The target was a DNA ligase D 3'-phosphoesterase domain-containing protein from an Acidobacteriota bacterium, possibly just one domain of it: MVSRFKVHRHRTGRPHFDLRVIEGDRLRNWSLLRQPPVRSGERRLAVERESLAAADLDRRSFHEEAFGDGDVTTWDEGEVSVTLIGANKLVLDFQGTRLNGRYEIRRLRWYPGNRWLLLKA

The starting binder was a nanobody of 124 residues: QVQLVESGGSLVQPGGSLRLSCAASGRTSSIYPIGWFRQAPGKEREFVAAIFWKSGRTNYADSAKGRFTLSRDNTKNTVYLQMNSLKPDDTAVYYCAALVLDDSSDGGNIQIYWGQGTQVTVSS

Predicted complex (target, then binder):
Amino acid sequence: MVSRFKVHRHRTGRPHFDLRVIEGDRLRNWSLLRQPPVRSGERRLAVERESLAAADLDRRSFHEEAFGDGDVTTWDEGEVSVTLIGANKLVLDFQGTRLNGRYEIRRLRWYPGNRWLLLKA
Amino acid sequence: QVQLVESGGSLVQPGGSLRLSCAASGRTSSIYPIGWFRQAPGKEREFVAAIFWKSGRTNYADSAKGRFTLSRDNTKNTVYLQMNSLKPDDTAVYYCAALVLDDSSDGGNIQIYWGQGTQVTVSS
Repeated sequence: MVSRFKVHRHRTGRPHFDLRVIEGDRLRNWSLLRQPPVRSGERRLAVERESLAAADLDRRSFHEEAFGDGDVTTWDEGEVSVTLIGANKLVLDFQGTRLNGRYEIRRLRWYPGNRWLLLKA
Repeated sequence: QVQLVESGGSLVQPGGSLRLSCAASGRTSSIYPIGWFRQAPGKEREFVAAIFWKSGRTNYADSAKGRFTLSRDNTKNTVYLQMNSLKPDDTAVYYCAALVLDDSSDGGNIQIYWGQGTQVTVSS
């Protein structure tokens, strides 16, 4: 299913990135303390935050509320093809400027809560 | 580079106890959590328990809570999984796994290392 995504970079407070992906009627939101993978084989820890309505794609993430306001910029955006593989894995084929090509995001069951591993294939 | 060697897998009777060991070697200062997964025949590999290296905090799957206890020996870079009140459903190959934070200049990366596994069989 072809959808939309945005990545916001937050430079102050606790620097981080928010990856937002429309999946059906909801906007999935993951926070990363490190830059998203841009090279094949790179892996990043991601923390899933509360999902929002798909119409809120431009809304700031809950992660910013926990770390306070700061400079927020769009780091990447574009189309993304989303394939669900059960409840714990998505295949994401990004068509952005920095994020392009095949990615996977998988739930890390090692952790309590909503920890995921984002991998560029 | 981290190497993990499991030991202690055995045949035990239902209700019995068994202690698994996982010895970590190599660049162990970079390990963040280390823990155990298991895979029964015909099933997917499932999470059992993990211990966070610095804090000592633990996380257990529901199937393990109350019966299994993780601990570590800081002097030997070894984690232990004490399994009590074993049931036939606990029969599986048990794998040690470690998540290692890569601190490269490009914003870091995460590596996952697996041991070769140790067989636990619970049957009468």

The site combined strand residues of the target (Glu42 to Leu45, and Leu117) with loop residues (Arg34, Gln35, and Leu108 to Pro112). Initially, the nanobody's Pro33, Phe37, Phe47, Leu99 and Ile112 surrounded target Trp110, while Asn109 and Ile110 of its third binding loop, CDR3, hydrogen-bonded to the backbone of target Arg43. Numbering is sequential along each chain and follows no antibody scheme.

All structures and binding outcomes described here came from computational prediction, not from measurement. Each mutant was compared with the parent sequence, meaning the best design up to that point.

## Mutant 1

Val100Ala + Gln111Leu was predicted to be beneficial, and both swaps were kept. Neither position offered a direct explanation: residue 100 had no stable target contact, and residue 111 only grazed target Arg43, before and after. The differences lay nearby, where the backbone of binder Gly107 bonded to target Arg44, and binder Ile110 and Ile112 settled against target Arg43, with Ile112 leaving target Trp110.

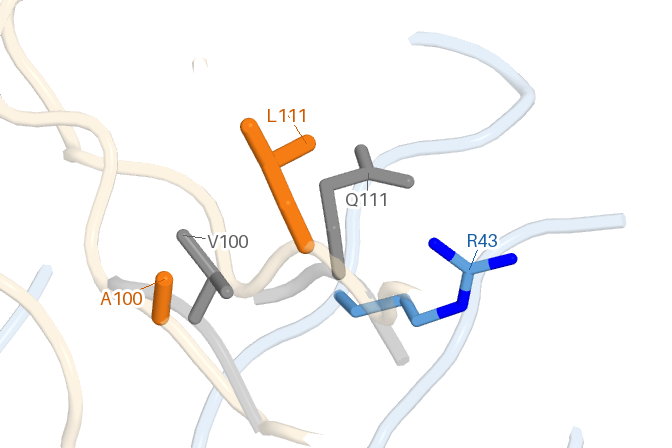
Val100Ala + Gln111Leu with target Arg43, showing old side chains in gray, new ones in orange and target residues in blue. Dashes in these pictures mark polar contacts in a single prediction; only those that persist from model to model count as bonds in the text.

## Mutant 2

Leu99Ala was predicted to weaken binding greatly and was discarded. The CDR3 leucine had rested against target Leu108 and Trp110, and with alanine no reliable complex emerged. A lone methyl group probably could not fill the nonpolar space beside the tryptophan.

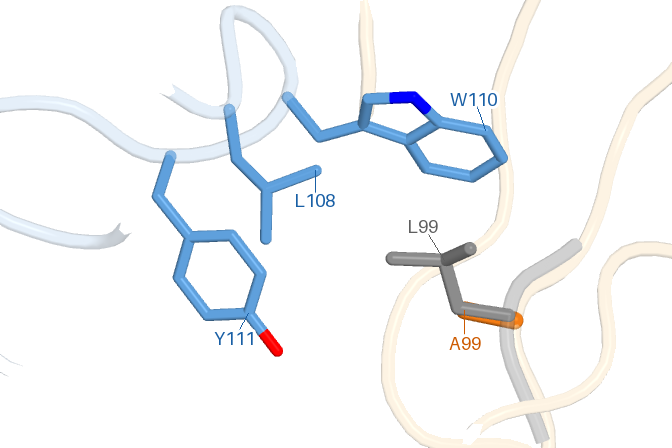
Leu99Ala, overlaid on the parent's pose, with target Leu108, Trp110 and Tyr111.

## Mutant 3

The calculation strongly disfavored Tyr32Ala + Gly35Ser, so the parent sequence stood. These CDR1 residues had lightly touched target Tyr111 and Trp110, respectively, yet the mutant could not be placed with confidence. Such faint contacts hardly explained the result, although a side chain at position 35 may have caused crowding.

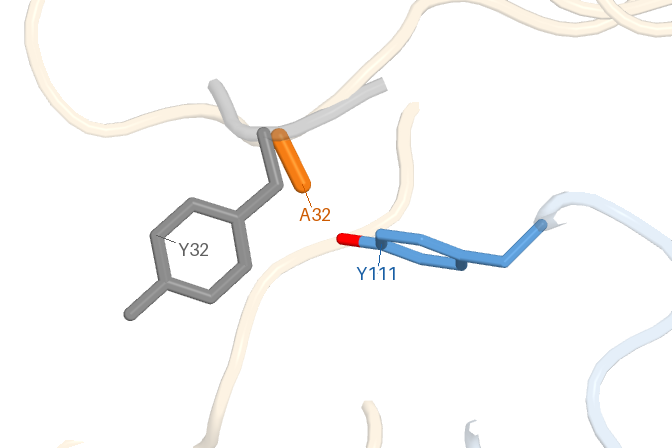
Tyr32Ala, superimposed on the parent's pose, beside target Tyr111.

## Mutant 4

Ala98Val + Leu99Arg was computed to be highly unfavorable and was dropped. Binder Ala98 had only brushed target Trp110, whereas Leu99 had lain against both it and target Leu108. The mutant had no dependable binding geometry. A charge in this nonpolar patch was a plausible cause, though the valine may have contributed.

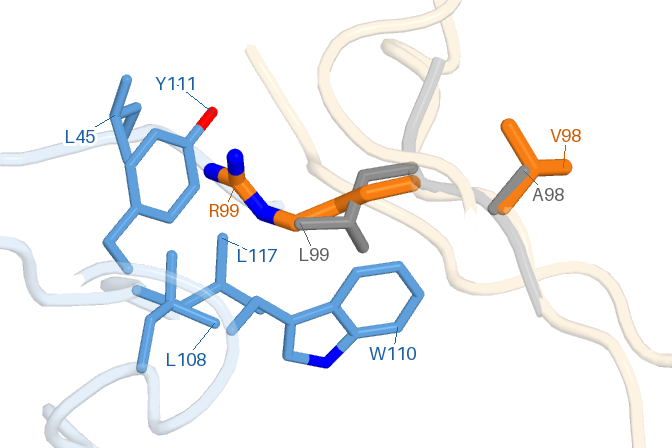
Ala98Val + Leu99Arg, placed on the parent's pose, with target Leu45, Leu108, Trp110, Tyr111 and Leu117.

## Mutant 5

Tyr32Arg + Phe52Gln was predicted to strengthen binding and became the parent sequence. Residue 32 remained at the fringe of target Tyr111. In CDR2, Gln52 preserved the phenylalanine's packing against that tyrosine and added a hydrogen bond to the target's Trp110 backbone, something a phenyl ring cannot offer. Binder Asn109 also gained a bond to target Arg44, while binder Phe47 lost contact with target Trp110. The new amide may have helped, but neither swap was tested alone.

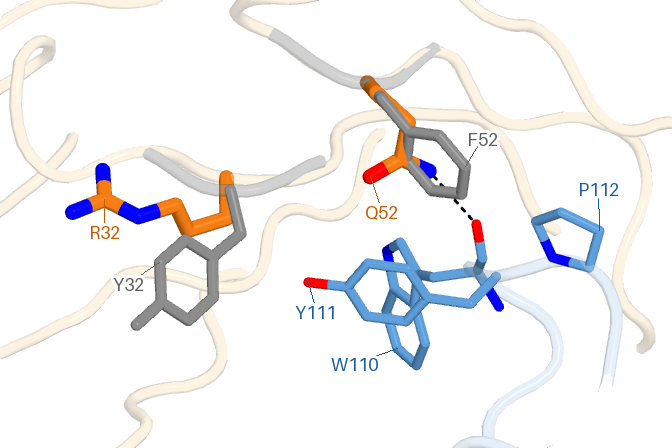
Tyr32Arg + Phe52Gln beside target Trp110, Tyr111 and Pro112.

## Mutant 6

Gly108Gln + Asn109Tyr was expected to be a weaker binder and was set aside. Gln108 lost the glycine's backbone bond to target Arg44. Tyr109 leaned on target Arg34 and Arg44 but gave up the asparagine's hydrogen bonds to Arg43 and Arg44. The main-chain pairing of binder Ile110 with target Arg43 also vanished, suggesting that the bulkier residues disturbed the alignment of CDR3 along the strand.

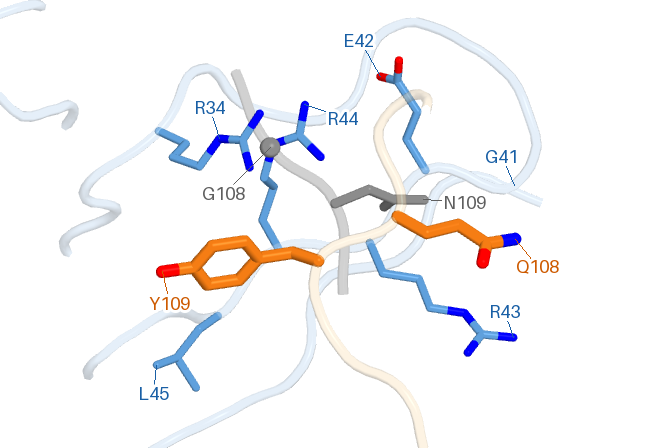
Gly108Gln + Asn109Tyr with target Arg34 and Gly41 through Leu45.

## Mutant 7

Leu101Val was predicted to be neutral and was not adopted. The leucine had skimmed target Arg34, and the valine made no persistent contact. Binder Ile112 also slipped off target Arg43, at no evident cost. Position 101 appeared to contribute little to the interface.

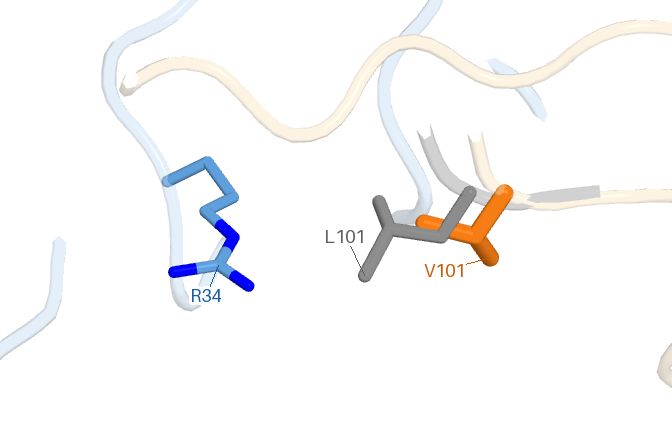
Leu101Val near target Arg34.

## Mutant 8

Pro33Ile was favored by the calculation and carried forward. Both residues lay against target Trp110 and Tyr111. With isoleucine, framework Phe47 regained its contact with target Trp110, although binder Gln52 lost its hydrogen bond to that residue's backbone. The gain belonged to this single CDR1 swap, perhaps because a larger, branched side chain fitted the aromatic pair more closely.

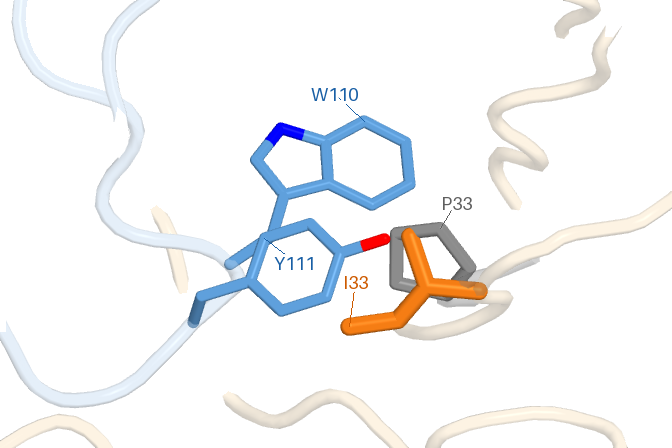
Pro33Ile against target Trp110 and Tyr111.

## Mutant 9

Ile33Val + Gly108Ser was predicted to be deleterious, leaving the parent sequence unchanged. Valine still met target Trp110 and Tyr111. Ser108 rested on target Arg34 and Arg44 but lacked the glycine's backbone bond to Arg44, and binder Asp103 lost a salt bridge to target Arg34. Either the smaller side chain at 33 or the lost polar contacts could have been responsible.

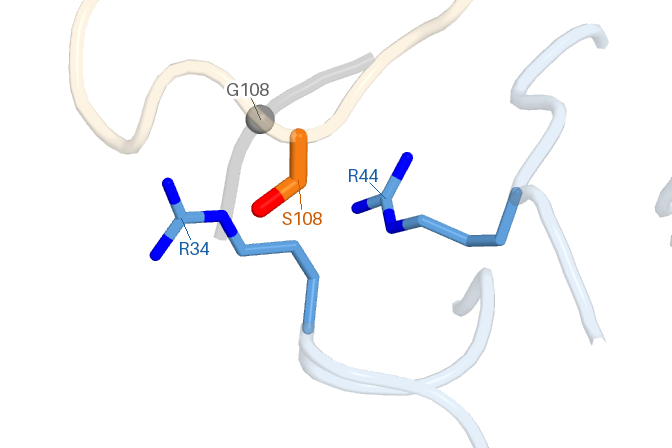
Gly108Ser with target Arg34 and Arg44.

## Mutant 10

Asp103Pro + Gly107Glu was computed to be favorable, and both swaps entered the parent sequence. Proline gave up the aspartate's salt bridge to target Arg34. Where Gly107 had made only glancing contacts, Glu107 formed a salt bridge and a backbone hydrogen bond with target Arg44, which in turn lost its bonds to binder Gly108 and Asn109. The new charge pair may have outweighed these losses and the nearby like charge of target Glu42, though proline could also have helped by stiffening the loop.

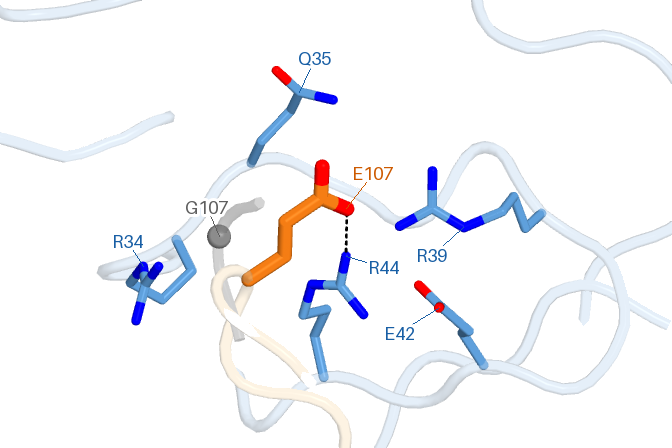
Gly107Glu among target Arg34, Gln35, Arg39, Glu42 and Arg44.

## Mutant 11

Arg32Tyr + Asn59Tyr was predicted to weaken binding and was not kept. The restored Tyr32 did more than arginine had, touching target Leu45 and Tyr111 and hydrogen-bonding to the latter. Tyr59 lay on target Tyr111 and Pro112 but forfeited the asparagine's bond to the backbone of target Arg109, which gained a bond from the backbone of binder Arg45. Binder Ala50 and Ile110 came away from target Trp110 and Leu117, respectively. The added aromatic contacts seemingly came at the expense of fit elsewhere.

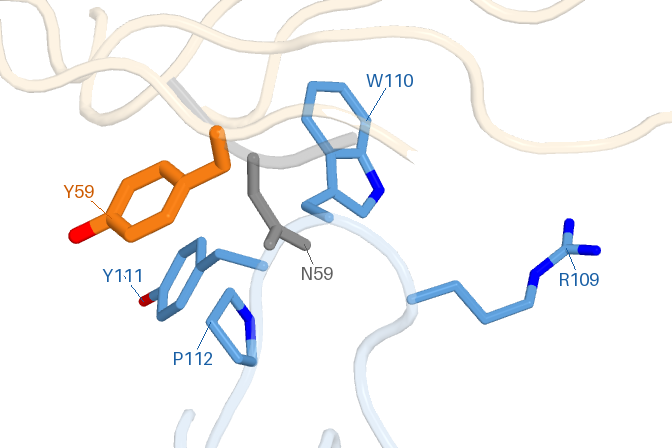
Asn59Tyr beside target Arg109 through Pro112.

## Mutant 12

Ile112Glu was strongly disfavored by the calculation and rejected. The isoleucine had rested on target Arg43, whereas the glutamate reached target Trp110 and formed a salt bridge with target Arg106. Binder Ile110 also lost its packing against target Arg43, while binder Asn59 and Asn109 gained hydrogen bonds. The new polar contacts probably could not repay the lost packing and the cost of stripping water from a carboxylate.

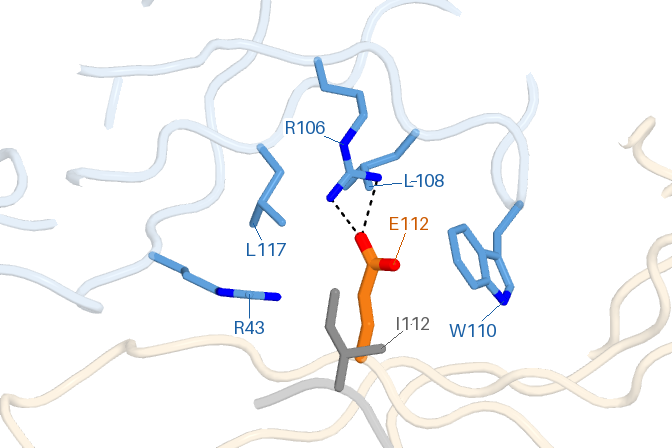
Ile112Glu with target Arg43, Arg106, Leu108, Trp110 and Leu117.

## Mutant 13

Ala50Tyr + Asn109Leu was expected to be a much weaker binder and went no further. Binder Ala50 had sat against target Trp110, and Asn109 had touched target Glu42 and bonded to the Arg43 backbone. No convincing complex was found for the mutant. Tyrosine may have crowded the tryptophan, and a leucine side chain cannot hydrogen-bond, but these effects could not be separated.

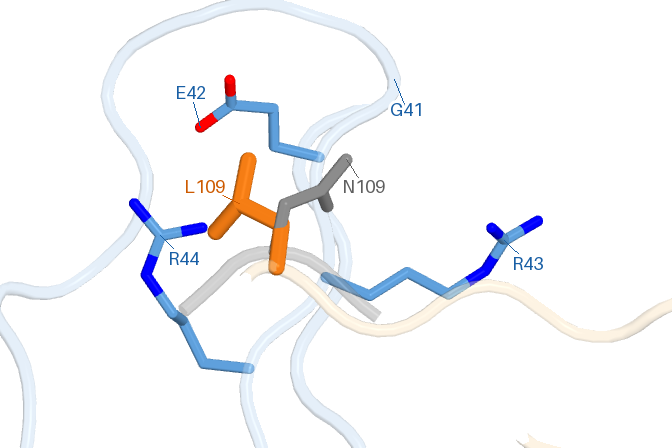
Asn109Leu, overlaid on the parent's pose, with target Gly41 through Arg44.

## Mutant 14

Ile33Pro + Gln52Phe, a return to two starting residues, was computed to be unfavorable and was dropped. Both positions kept their packing partners, and binder Asn59 even gained a bond to the target's Trp110 backbone. The contacts did not explain the decline, although it agreed with the earlier preference for isoleucine over proline.

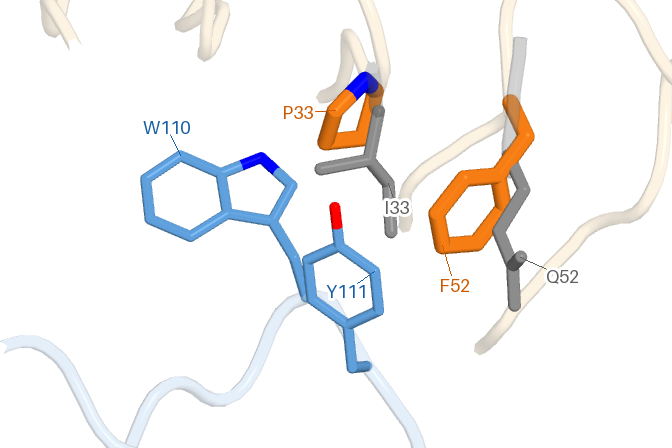
Ile33Pro + Gln52Phe against target Trp110 and Tyr111.

## Mutant 15

Glu107Arg + Asn109Arg was predicted to be severely deleterious, and the parent sequence was retained. Arg107 traded the glutamate's bonds with target Arg44 for a backbone bond to target Arg34, which binder Arg109 merely grazed. The hydrogen bonds from binder positions 109 and 110 to the target's Arg43 backbone were lost. Added positive charge was probably ill suited to this arginine-rich surface.

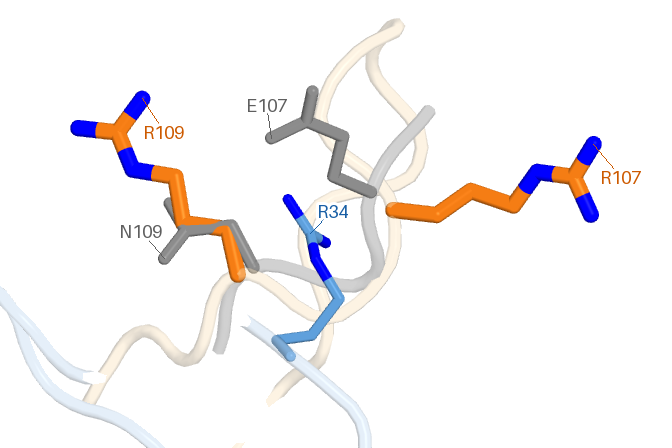
Glu107Arg + Asn109Arg near target Arg34, with the parent laid onto the mutant's pose.

## Mutant 16

Asp106Glu was computed to leave binding essentially unchanged, so aspartate stayed. Its backbone hydrogen bond to target Arg34 gave way to a faint contact in the mutant. That bond seemed dispensable, at least when the negative charge was preserved.

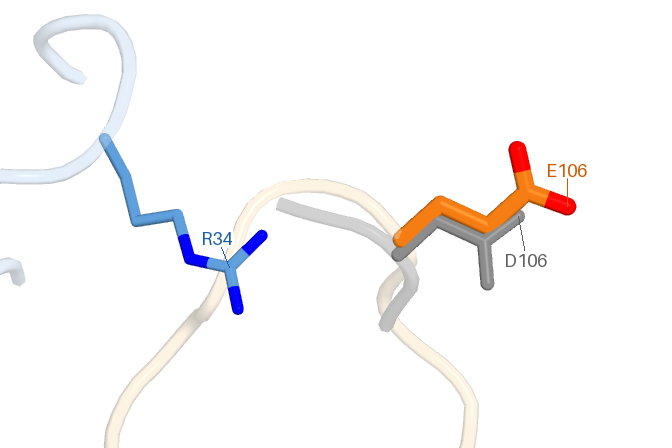
Asp106Glu beside target Arg34.

## Mutant 17

The calculation disfavored Ala98Tyr + Glu107Leu, and neither swap was kept. Residue 98 still only brushed target Trp110. Leu107 maintained the backbone bond to target Arg44 but could not form the salt bridge. This was consistent with a useful role for the charge, although the bulky tyrosine may have carried its own cost.

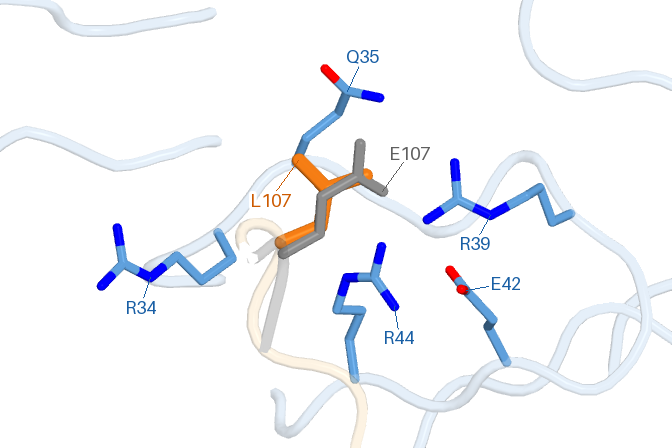
Glu107Leu among target Arg34, Gln35, Arg39, Glu42 and Arg44.

## Mutant 18

Ile34Thr + Leu99Phe was predicted to weaken binding sharply and was discarded. Binder Ile34 had scarcely reached target Trp110, while Leu99 had nestled against target Leu108 and Trp110. The mutant's position on the target was uncertain. A rigid ring may not have fitted the leucine's space, or threonine may have unsettled CDR1.

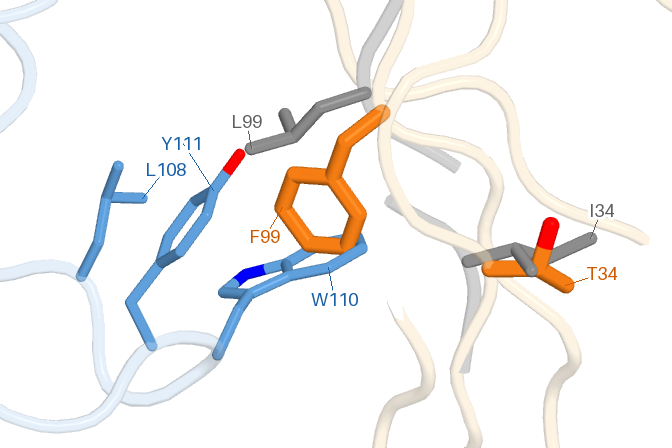
Ile34Thr + Leu99Phe, superimposed on the parent's pose, with target Leu108, Trp110 and Tyr111.

## What the predictions favored

The best design was mutant 10, which was expected to be a much stronger binder than the starting nanobody and had a confidently modelled interface. It carried Tyr32Arg + Pro33Ile + Phe52Gln + Val100Ala + Asp103Pro + Gly107Glu + Gln111Leu.

Its sequence was: QVQLVESGGSLVQPGGSLRLSCAASGRTSSIRIIGWFRQAPGKEREFVAAIQWKSGRTNYADSAKGRFTLSRDNTKNTVYLQMNSLKPDDTAVYYCAALALDPSSDEGNILIYWGQGTQVTVSS

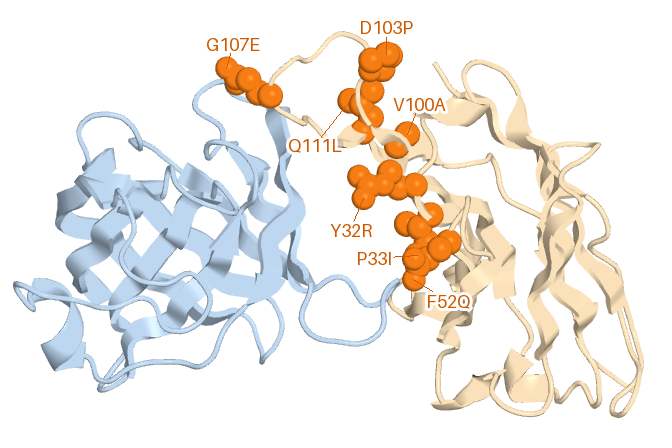
The whole final complex, with the target in pale blue, the binder in pale orange and side chains that differ from the start as orange spheres.

The predictions favored a nonpolar enclosure for target Trp110, built from binder Ile33, Phe37, Phe47, Ala50, Ala97 and Leu99. Single swaps supported isoleucine over proline at 33 and leucine over alanine at 99, and every mutant lacking Leu99 fared far worse. At the rim, the favored design used amides, with Gln52 against target Tyr111 and Asn59 bonded to the target loop's backbone.

Along the target's Glu42 to Leu45 strand, the predictions favored a CDR3 with an acidic residue at 107 facing target Arg44, glycine at 108, Asn109 and Ile110 bonded to the target's Arg43 backbone, and a nonpolar Ile112. The evidence for positions 52, 59 and 107 to 109 came only from paired swaps and was therefore less certain. Binder positions 101 and 106 tolerated conservative changes.

The changes to avoid, by these predictions, were shrinking Leu99, placing a carboxylate at 112 and, more tentatively, adding bulk at 50, 59, 98 or 108, replacing Asn109, or bringing positive charge toward the target's arginines. An extra salt bridge or aromatic contact did not ensure a predicted gain when existing packing or backbone pairing was lost along the way.